Biochemist: The target is a helix-turn-helix transcriptional regulator from Chitinophagaceae: MYHAPLFICMKKRKPTKEDVRYLQDTLYVIGGKWRFLIMLSLAQGNNRFSDLKRSIAGITARTLSRELKALELNGIVIREMNNHDNTPDYNITIYCNSFDPVIQSMIDWGKQHRQNLKEAAKRTAAAKALSQPALTRTKKPR

The starting binder is a nanobody: QVQLVESGGGLVQAEGSLRLSCLVSGDVKDLYSIGWYRQAPGKQREFVARILGDDMKFYADSVRGRFTISKDNSKKTLYLQMGSLQPEDTAVYYCRLTLERSYWGQGTQVTVSS

Here is the predicted structure of the unmutated complex.
Amino acid sequence: MYHAPLFICMKKRKPTKEDVRYLQDTLYVIGGKWRFLIMLSLAQGNNRFSDLKRSIAGITARTLSRELKALELNGIVIREMNNHDNTPDYNITIYCNSFDPVIQSMIDWGKQHRQNLKEAAKRTAAAKALSQPALTRTKKPR
Amino acid sequence: QVQLVESGGGLVQAEGSLRLSCLVSGDVKDLYSIGWYRQAPGKQREFVARILGDDMKFYADSVRGRFTISKDNSKKTLYLQMGSLQPEDTAVYYCRLTLERSYWGQGTQVTVSS
């Protein structure tokens, strides 16, 4: 897609104090080790607390409970009681739709960043090969 | 008010096929998080398949490759094409739409005889 911003690192306009606060709010919601993993596991149908915990390697029950509460308070997840056995059931809400463009932008940037790292590694390897006395030609003799 | 009505259940022989439908009525503009669950006698209700957004489809391991979920937003209808049916697929199948809260249909019985 053509439109990244027309300027680099927010140079089109200087970020306001309010812009920084909005960015902090976003990071507060999506930041951390576990939130995307929980959202993915919910999408895959792991709607019970025990299913979520089993599906996410290394997460403790205490951490899972805390992260689910945070996602619920931000409207990304709902918690409902199952009518048949009165156990909690968690699911992704429609509000998560508003979040999709943010996730897509993060993915797009991550792809570009990974490619940049690969190109930098190639240049470093090429430069190292040219500078090695055992592998590089001496000056053209002639 | 939002209502979900499932249809298409019935009795079918093993290896047979069925197509379930779920009609969503009421003031609903977006079927963002919609899917199928099922409950066999004496078991907990379990996830079958769901669609998130336009076309992100997820399936339980037990049905992957045999069932296909789809929706038609203009008709407010969710579908489940069930193939290679086995006796363990016997259950009441429920449609679930999640907006600010979940809405459930009353279910449709699927019975697979050996």

How does it sit?

Structural biologist: Every structure here is a computed prediction, and every outcome is calculated from its interface rather than measured. Numbering is sequential along each chain, not by an antibody scheme.

CDR1 lies against the target's Ile94 to Asp100 stretch, CDR2 meets the helix around target Ala43, and CDR3 reaches the strands bearing target Glu80 and Asn91. The framework also takes part, contacting target residues such as Asn47, Arg48 and His84.

Biochemist: The first round substitutes the binder's CDR3 with Glu100Gly. What happens?

Structural biologist: Glu100 only grazes target Ile78 and Ile94. The substitution is predicted to be deleterious, so the starting design remains the reference, our best so far. Glycine keeps just the faint Ile78 contact, and its flexibility may loosen the loop.

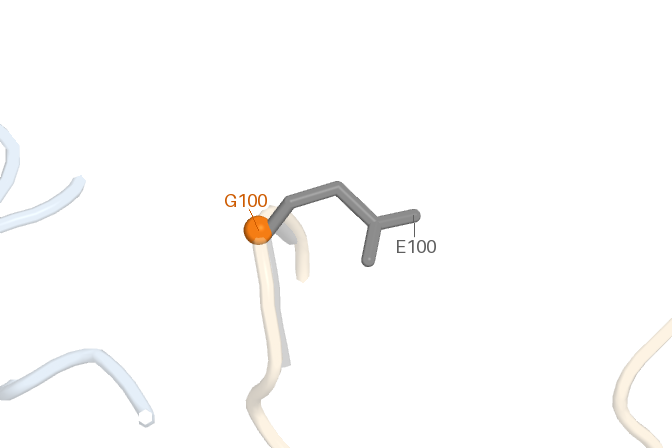
Glu100Gly, with the old side chain gray and the new orange; target residues, blue in close-ups, are too distant to appear. Only one of the repeated predictions is pictured each time, with dashes for its possible hydrogen bonds; only those that persist from model to model count as bonds in the text.

Biochemist: And Asp54Lys, in CDR2?

Structural biologist: Asp54 has no stable target contact. Reversing its charge is predicted to be neutral and is not kept. Lysine finds no partner either, which probably explains the indifference.

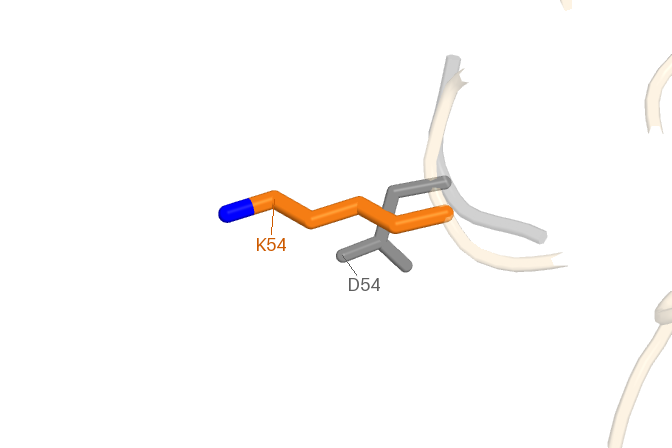
Asp54Lys, with no target residue near enough to draw.

Biochemist: What about Glu100Asp?

Structural biologist: This shortens the acid beside target Ile78 and Ile94. Predicted affinity is about the same, and the reference stands. Aspartate still brushes both, and losing the packing of binder Gln39 on target His84 and binder Thr98 on target Asn91 appears tolerable.

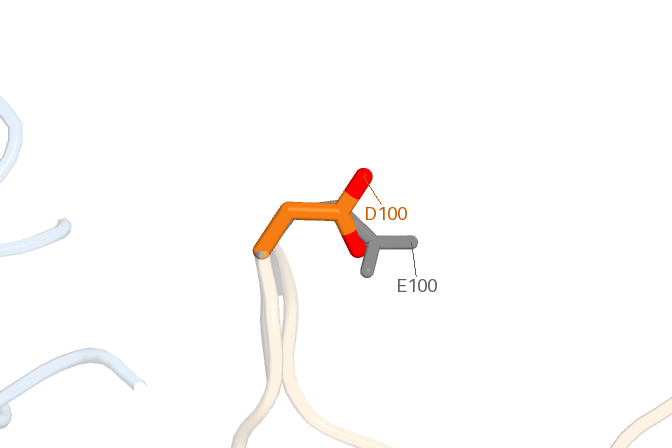
Glu100Asp, with no target residue in drawing range.

Biochemist: Ser33Gly, Arg50Tyr and Ser102Asn together?

Structural biologist: Ser33 skims target Asn91 and Ile92. Arg50 rests on target Ala43 and hydrogen-bonds to Asn91 and the Leu42 backbone, while binder Ser102 bonds to target Glu80. The calculation strongly disfavors the combination, which is dropped. No reliable pose emerges. Losing arginine's long-reaching hydrogen bonds is a plausible cause, but no substitution is isolated.

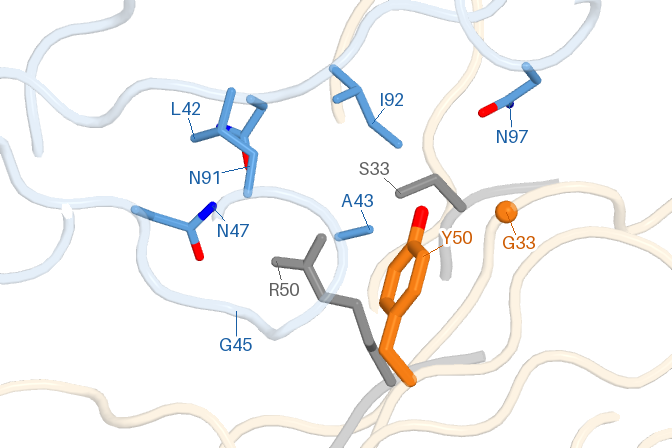
Arg50Tyr and Ser33Gly, with target residues including Leu42, Ala43, Asn91 and Ile92.

Biochemist: How about Asp30Tyr, Glu100Phe and Ser102Glu?

Structural biologist: Asp30 leans on target Ile94, Glu100 is peripheral, and Ser102 bonds to target Glu80 through both backbone and side chain. The modelled interface deteriorates sharply, so the reference holds. The variant cannot be placed with confidence. Its new glutamate might repel target Glu80, though either bulky ring could also interfere.

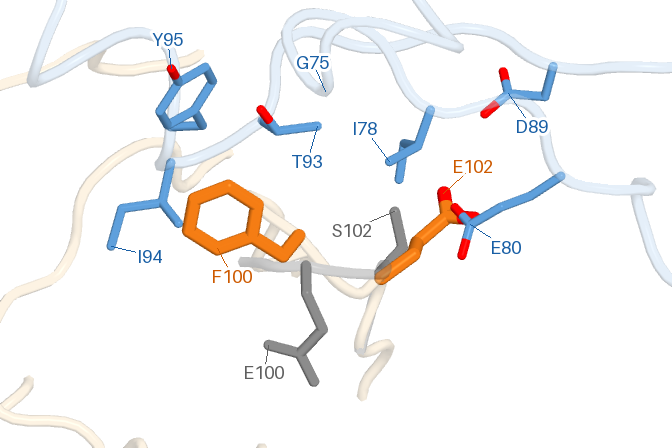
Glu100Phe and Ser102Glu laid onto the earlier pose, with target residues including Ile78, Glu80, Asp89 and Ile94.

Biochemist: What do Arg50Gln and Arg96Tyr do?

Structural biologist: Arg50 links target Leu42, Ala43 and Asn91; binder Arg96 forms salt bridges with target Glu80 and Asp89 and lies against Asn91. Predicted affinity is far lower, and neither is kept. Again the pose is uncertain. Both variants lacking Arg50 fare badly, which suggests it matters, but each carries other changes.

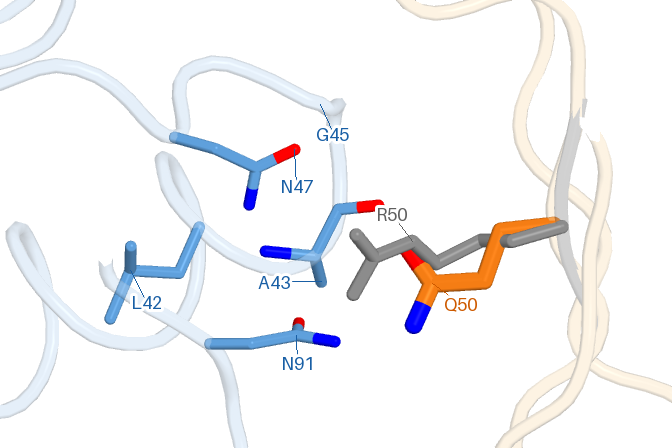
Arg50Gln laid onto the earlier pose, with target Leu42, Ala43, Gly45, Asn47 and Asn91.

Biochemist: And Asp30Ile, Leu52Ile and Met56Trp?

Structural biologist: Asp30 sits against target Ile94 and Leu52 against target Ala43, while Met56 has no consistent partner. The modelled interface improves, and this becomes the reference.

The isoleucines keep those contacts, and Trp56 just reaches target Ile103 and Ile107. Binder Tyr32 and Arg50 gain hydrogen bonds to the backbones of target Cys96 and Ala43, respectively, while some framework packing on target His84 and Arg48 disappears. A hydrophobic neighbor plausibly suits target Ile94 better than an acid, but the credit belongs to the set.

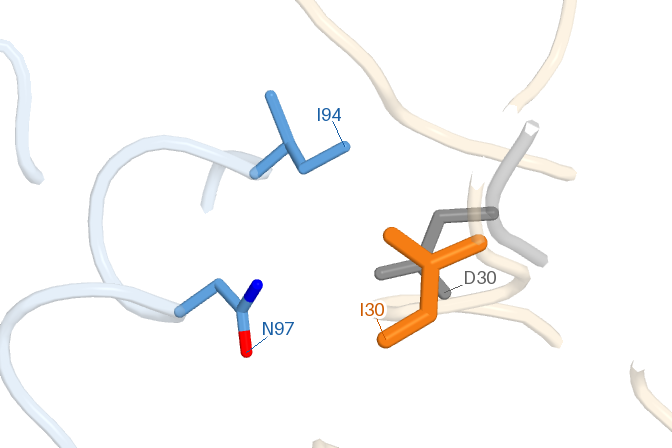
Asp30Ile, with target Ile94 and Asn97.

Biochemist: What does Glu100Asp do on this background?

Structural biologist: Glu100 still lightly touches target Ile78 and Ile94. The substitution is again predicted to be neutral and is left out. Aspartate makes the same faint contacts, so the acid's length seems unimportant.

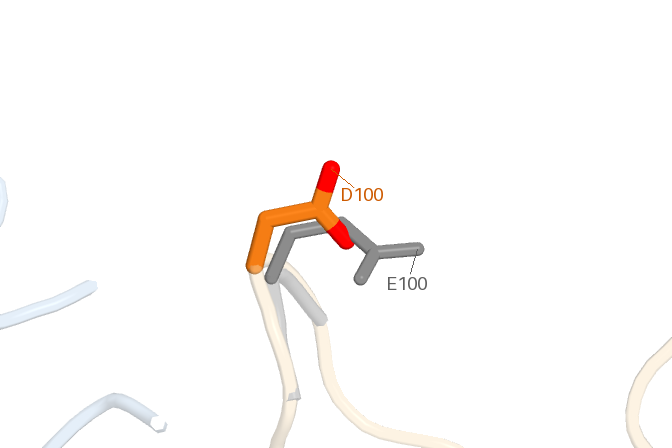
Glu100Asp, with no target residue close enough to show.

Biochemist: Tyr32Gln with Leu99Val?

Structural biologist: Tyr32 spreads over target Thr93, Ile94, Cys96, Asn97 and Asp100, hydrogen-bonding to Asp100 and the Cys96 backbone. Binder Leu99 rests on target Ile94, and their backbones share a hydrogen bond. The pair is predicted to be strongly deleterious and is discarded.

Gln32 holds only target Ile94 and Asn97, and Val99 loses the backbone bond, merely brushing target Thr93 and Ile94. Binder Arg50 also stops packing against target Ala43. The smaller side chains probably cover this patch poorly, though their effects cannot be separated.

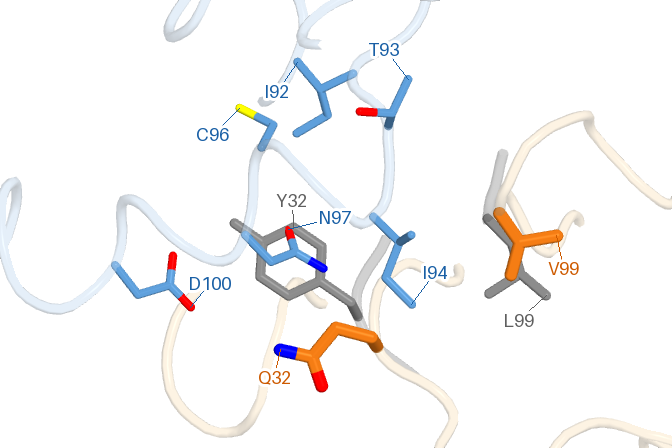
Tyr32Gln and Leu99Val, with target residues including Ile94, Cys96, Asn97 and Asp100.

Biochemist: And Tyr32Leu with Phe58Thr?

Structural biologist: Tyr32 has that same broad footprint, and Phe58 covers target Leu40, Ala43 and Gln44. Predicted affinity is much lower, leaving the reference in place. There is no dependable pose to inspect, but removing both rings presumably sacrifices packing on separate patches.

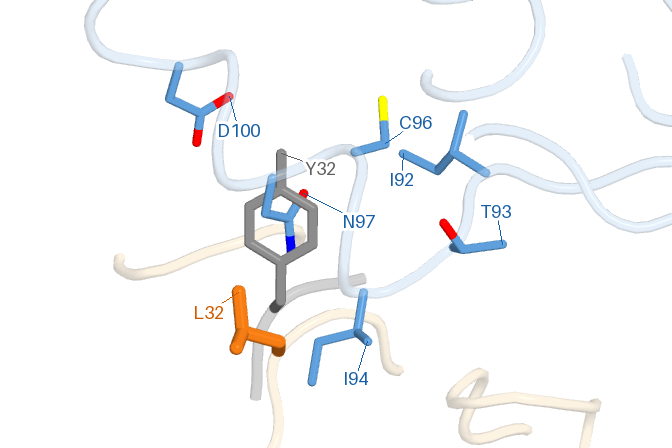
Tyr32Leu, with target residues including Ile94, Cys96, Asn97 and Asp100.

Biochemist: What about Arg96Ser alone?

Structural biologist: Arg96 pairs with target Glu80 and Asp89 and lies against Asn91. The substitution is predicted to be beneficial and enters the reference. Serine makes no lasting target contact, and binder Thr98 loses its hydrogen bond to target Asn91, so the contacts do not explain the gain. Perhaps accommodating a bulky, charged side chain costs more than its salt bridges repay.

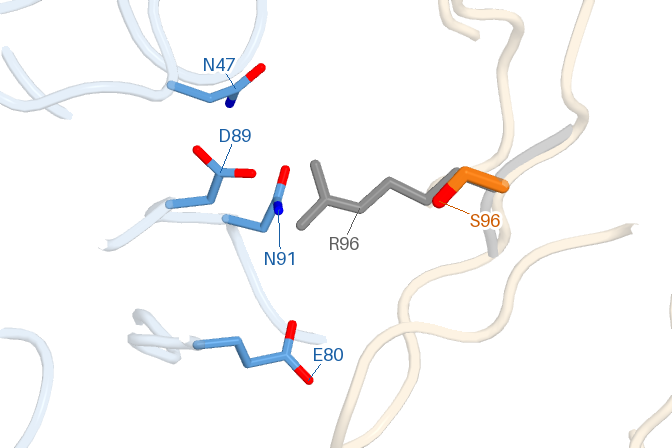
Arg96Ser, with target Asn47, Glu80, Asp89 and Asn91.

Biochemist: How do Gly53Asp and Arg101Lys fare?

Structural biologist: Gly53 is just within reach of target Asp100, as Arg101 is of target Glu80. The calculation disfavors the pair, so it is dropped. Lys101 keeps its marginal contact, but Asp53 puts a negative charge beside target Asp100, and binder Trp56 loses its packing against target Ile103. Repulsion is the likeliest explanation, although it is not isolated.

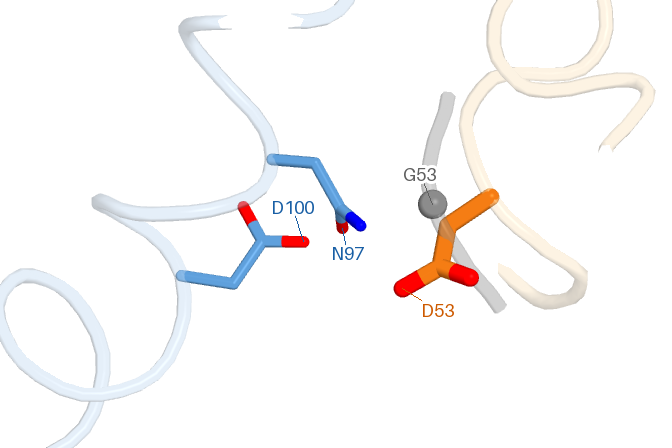
Gly53Asp, with target Asn97 and Asp100.

Biochemist: Ser33Asp with Trp56Met?

Structural biologist: Ser33 grazes target Ile92, and Trp56 rests on target Ile103. The modelled interface deteriorates greatly, and the reference stays. No trustworthy pose results. Burying an acid could be costly, as could giving up tryptophan's broad surface.

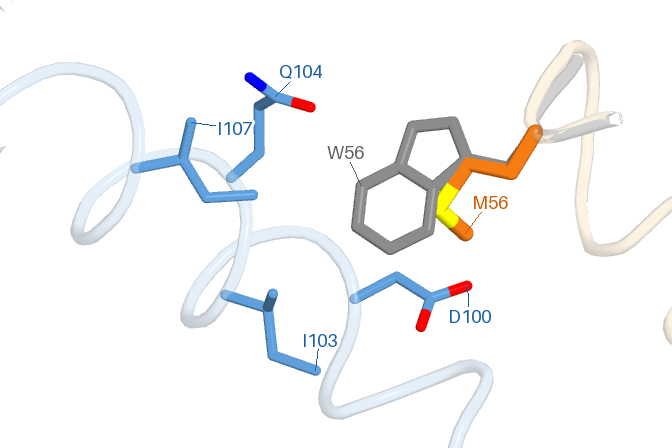
Trp56Met laid onto the earlier pose, with target Asp100, Ile103, Gln104 and Ile107.

Biochemist: And Ser33Asn with Asp54Lys?

Structural biologist: Ser33 has only that slight contact with target Ile92, and Asp54 has no steady one. Predicted affinity is higher, and both join the reference.

Asn33 hydrogen-bonds to target Asn91 and the Ile92 backbone, while Lys54 stays unengaged. Elsewhere, binder Arg45 gains a salt bridge to target Asp89, Trp56 settles against target Gln104, and Thr98 regains its bond to target Asn91. Since Asp54Lys alone is neutral on the starting design, the likelier contributor is asparagine, whose uncharged amide can both donate and accept hydrogen bonds.

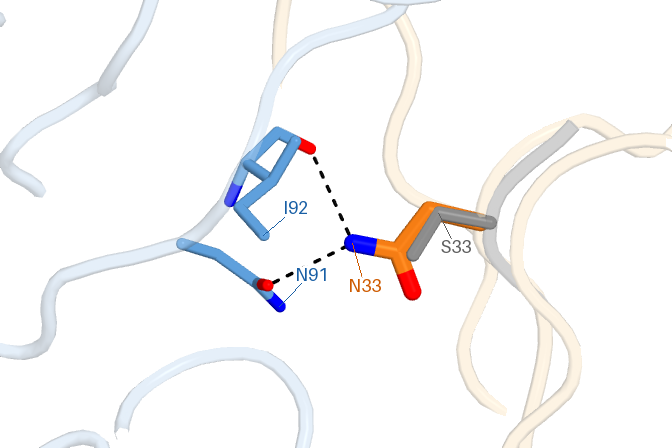
Ser33Asn, with target Asn91 and Ile92.

Biochemist: What does Leu99Arg do?

Structural biologist: Leu99 holds target Ile94 through packing and a backbone hydrogen bond. The change is predicted to be neutral, so leucine stays. Arginine preserves both interactions, its aliphatic stem probably standing in for leucine, although binder Trp56 loses contacts with target Asp100 and Gln104.

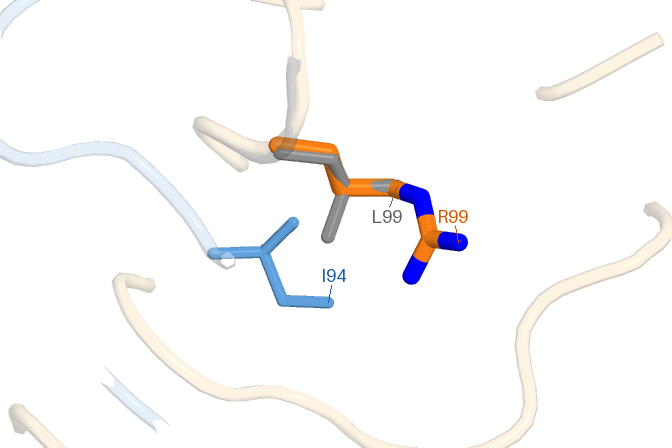
Leu99Arg, with target Ile94.

Biochemist: And Ile52Thr?

Structural biologist: Ile52 lies against target Ala43. The substitution is strongly disfavored by the calculation and is not kept. Threonine still meets target Ala43 and adds Ile92, and binder Asn33 gains bonds to target Asn97 and the Thr93 backbone. However, binder Ile30 loses target Ile94, while Tyr32 loses its packing on target Thr93 and its bond to the Cys96 backbone. A smaller, polar residue may shift CDR1 in a way that extra hydrogen bonds cannot offset.

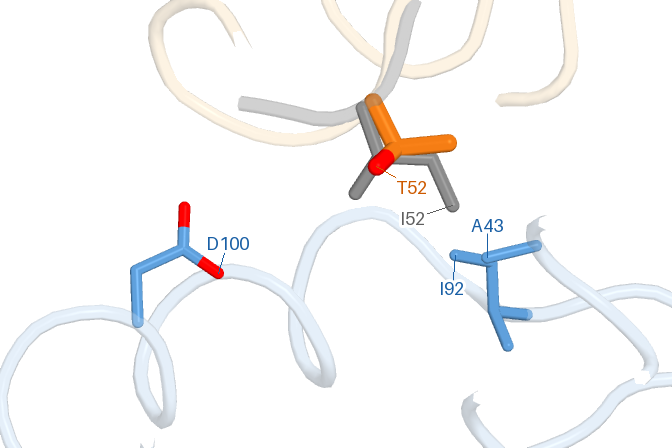
Ile52Thr, with target Ala43, Ile92 and Asp100.

Biochemist: Which design is best overall?

Structural biologist: The one carrying Asp30Ile, Ser33Asn, Leu52Ile, Asp54Lys, Met56Trp and Arg96Ser. Its interface is confidently modelled, and its predicted affinity is far higher than the starting design's: QVQLVESGGGLVQAEGSLRLSCLVSGDVKILYNIGWYRQAPGKQREFVARIIGKDWKFYADSVRGRFTISKDNSKKTLYLQMGSLQPEDTAVYYCSLTLERSYWGQGTQVTVSS

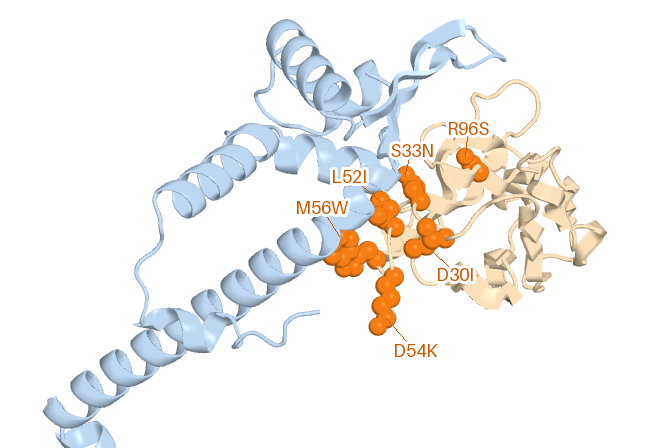
The final complex, with the target pale blue, the binder pale orange and side chains that differ from the start as orange spheres.

Biochemist: So what does this target want from a binder?

Structural biologist: The predictions favor hydrophobic cover around target Ile94, supplied by binder Ile30, Tyr32 and Leu99, with tyrosine also hydrogen-bonding. Position 99 accepts arginine, which keeps the packing and backbone bond. Around target Ala43, they favor the binder's hydrogen-bonding Arg50, aliphatic Ile52 and aromatic Phe58, with Trp56 over target Ile103 and Gln104. Uncharged polar residues suit the strands: binder Asn33 and Thr98 at target Asn91, and Ser102 at target Glu80. Serine is preferred to arginine at binder position 96, despite the lost salt bridges.

In the binder, the calculations argue against threonine at 52 and glycine at 100. Less certainly, because those substitutions come in groups, they disfavor acids at 33, 53 or 102 and replacing Tyr32, Arg50, Trp56 or Phe58.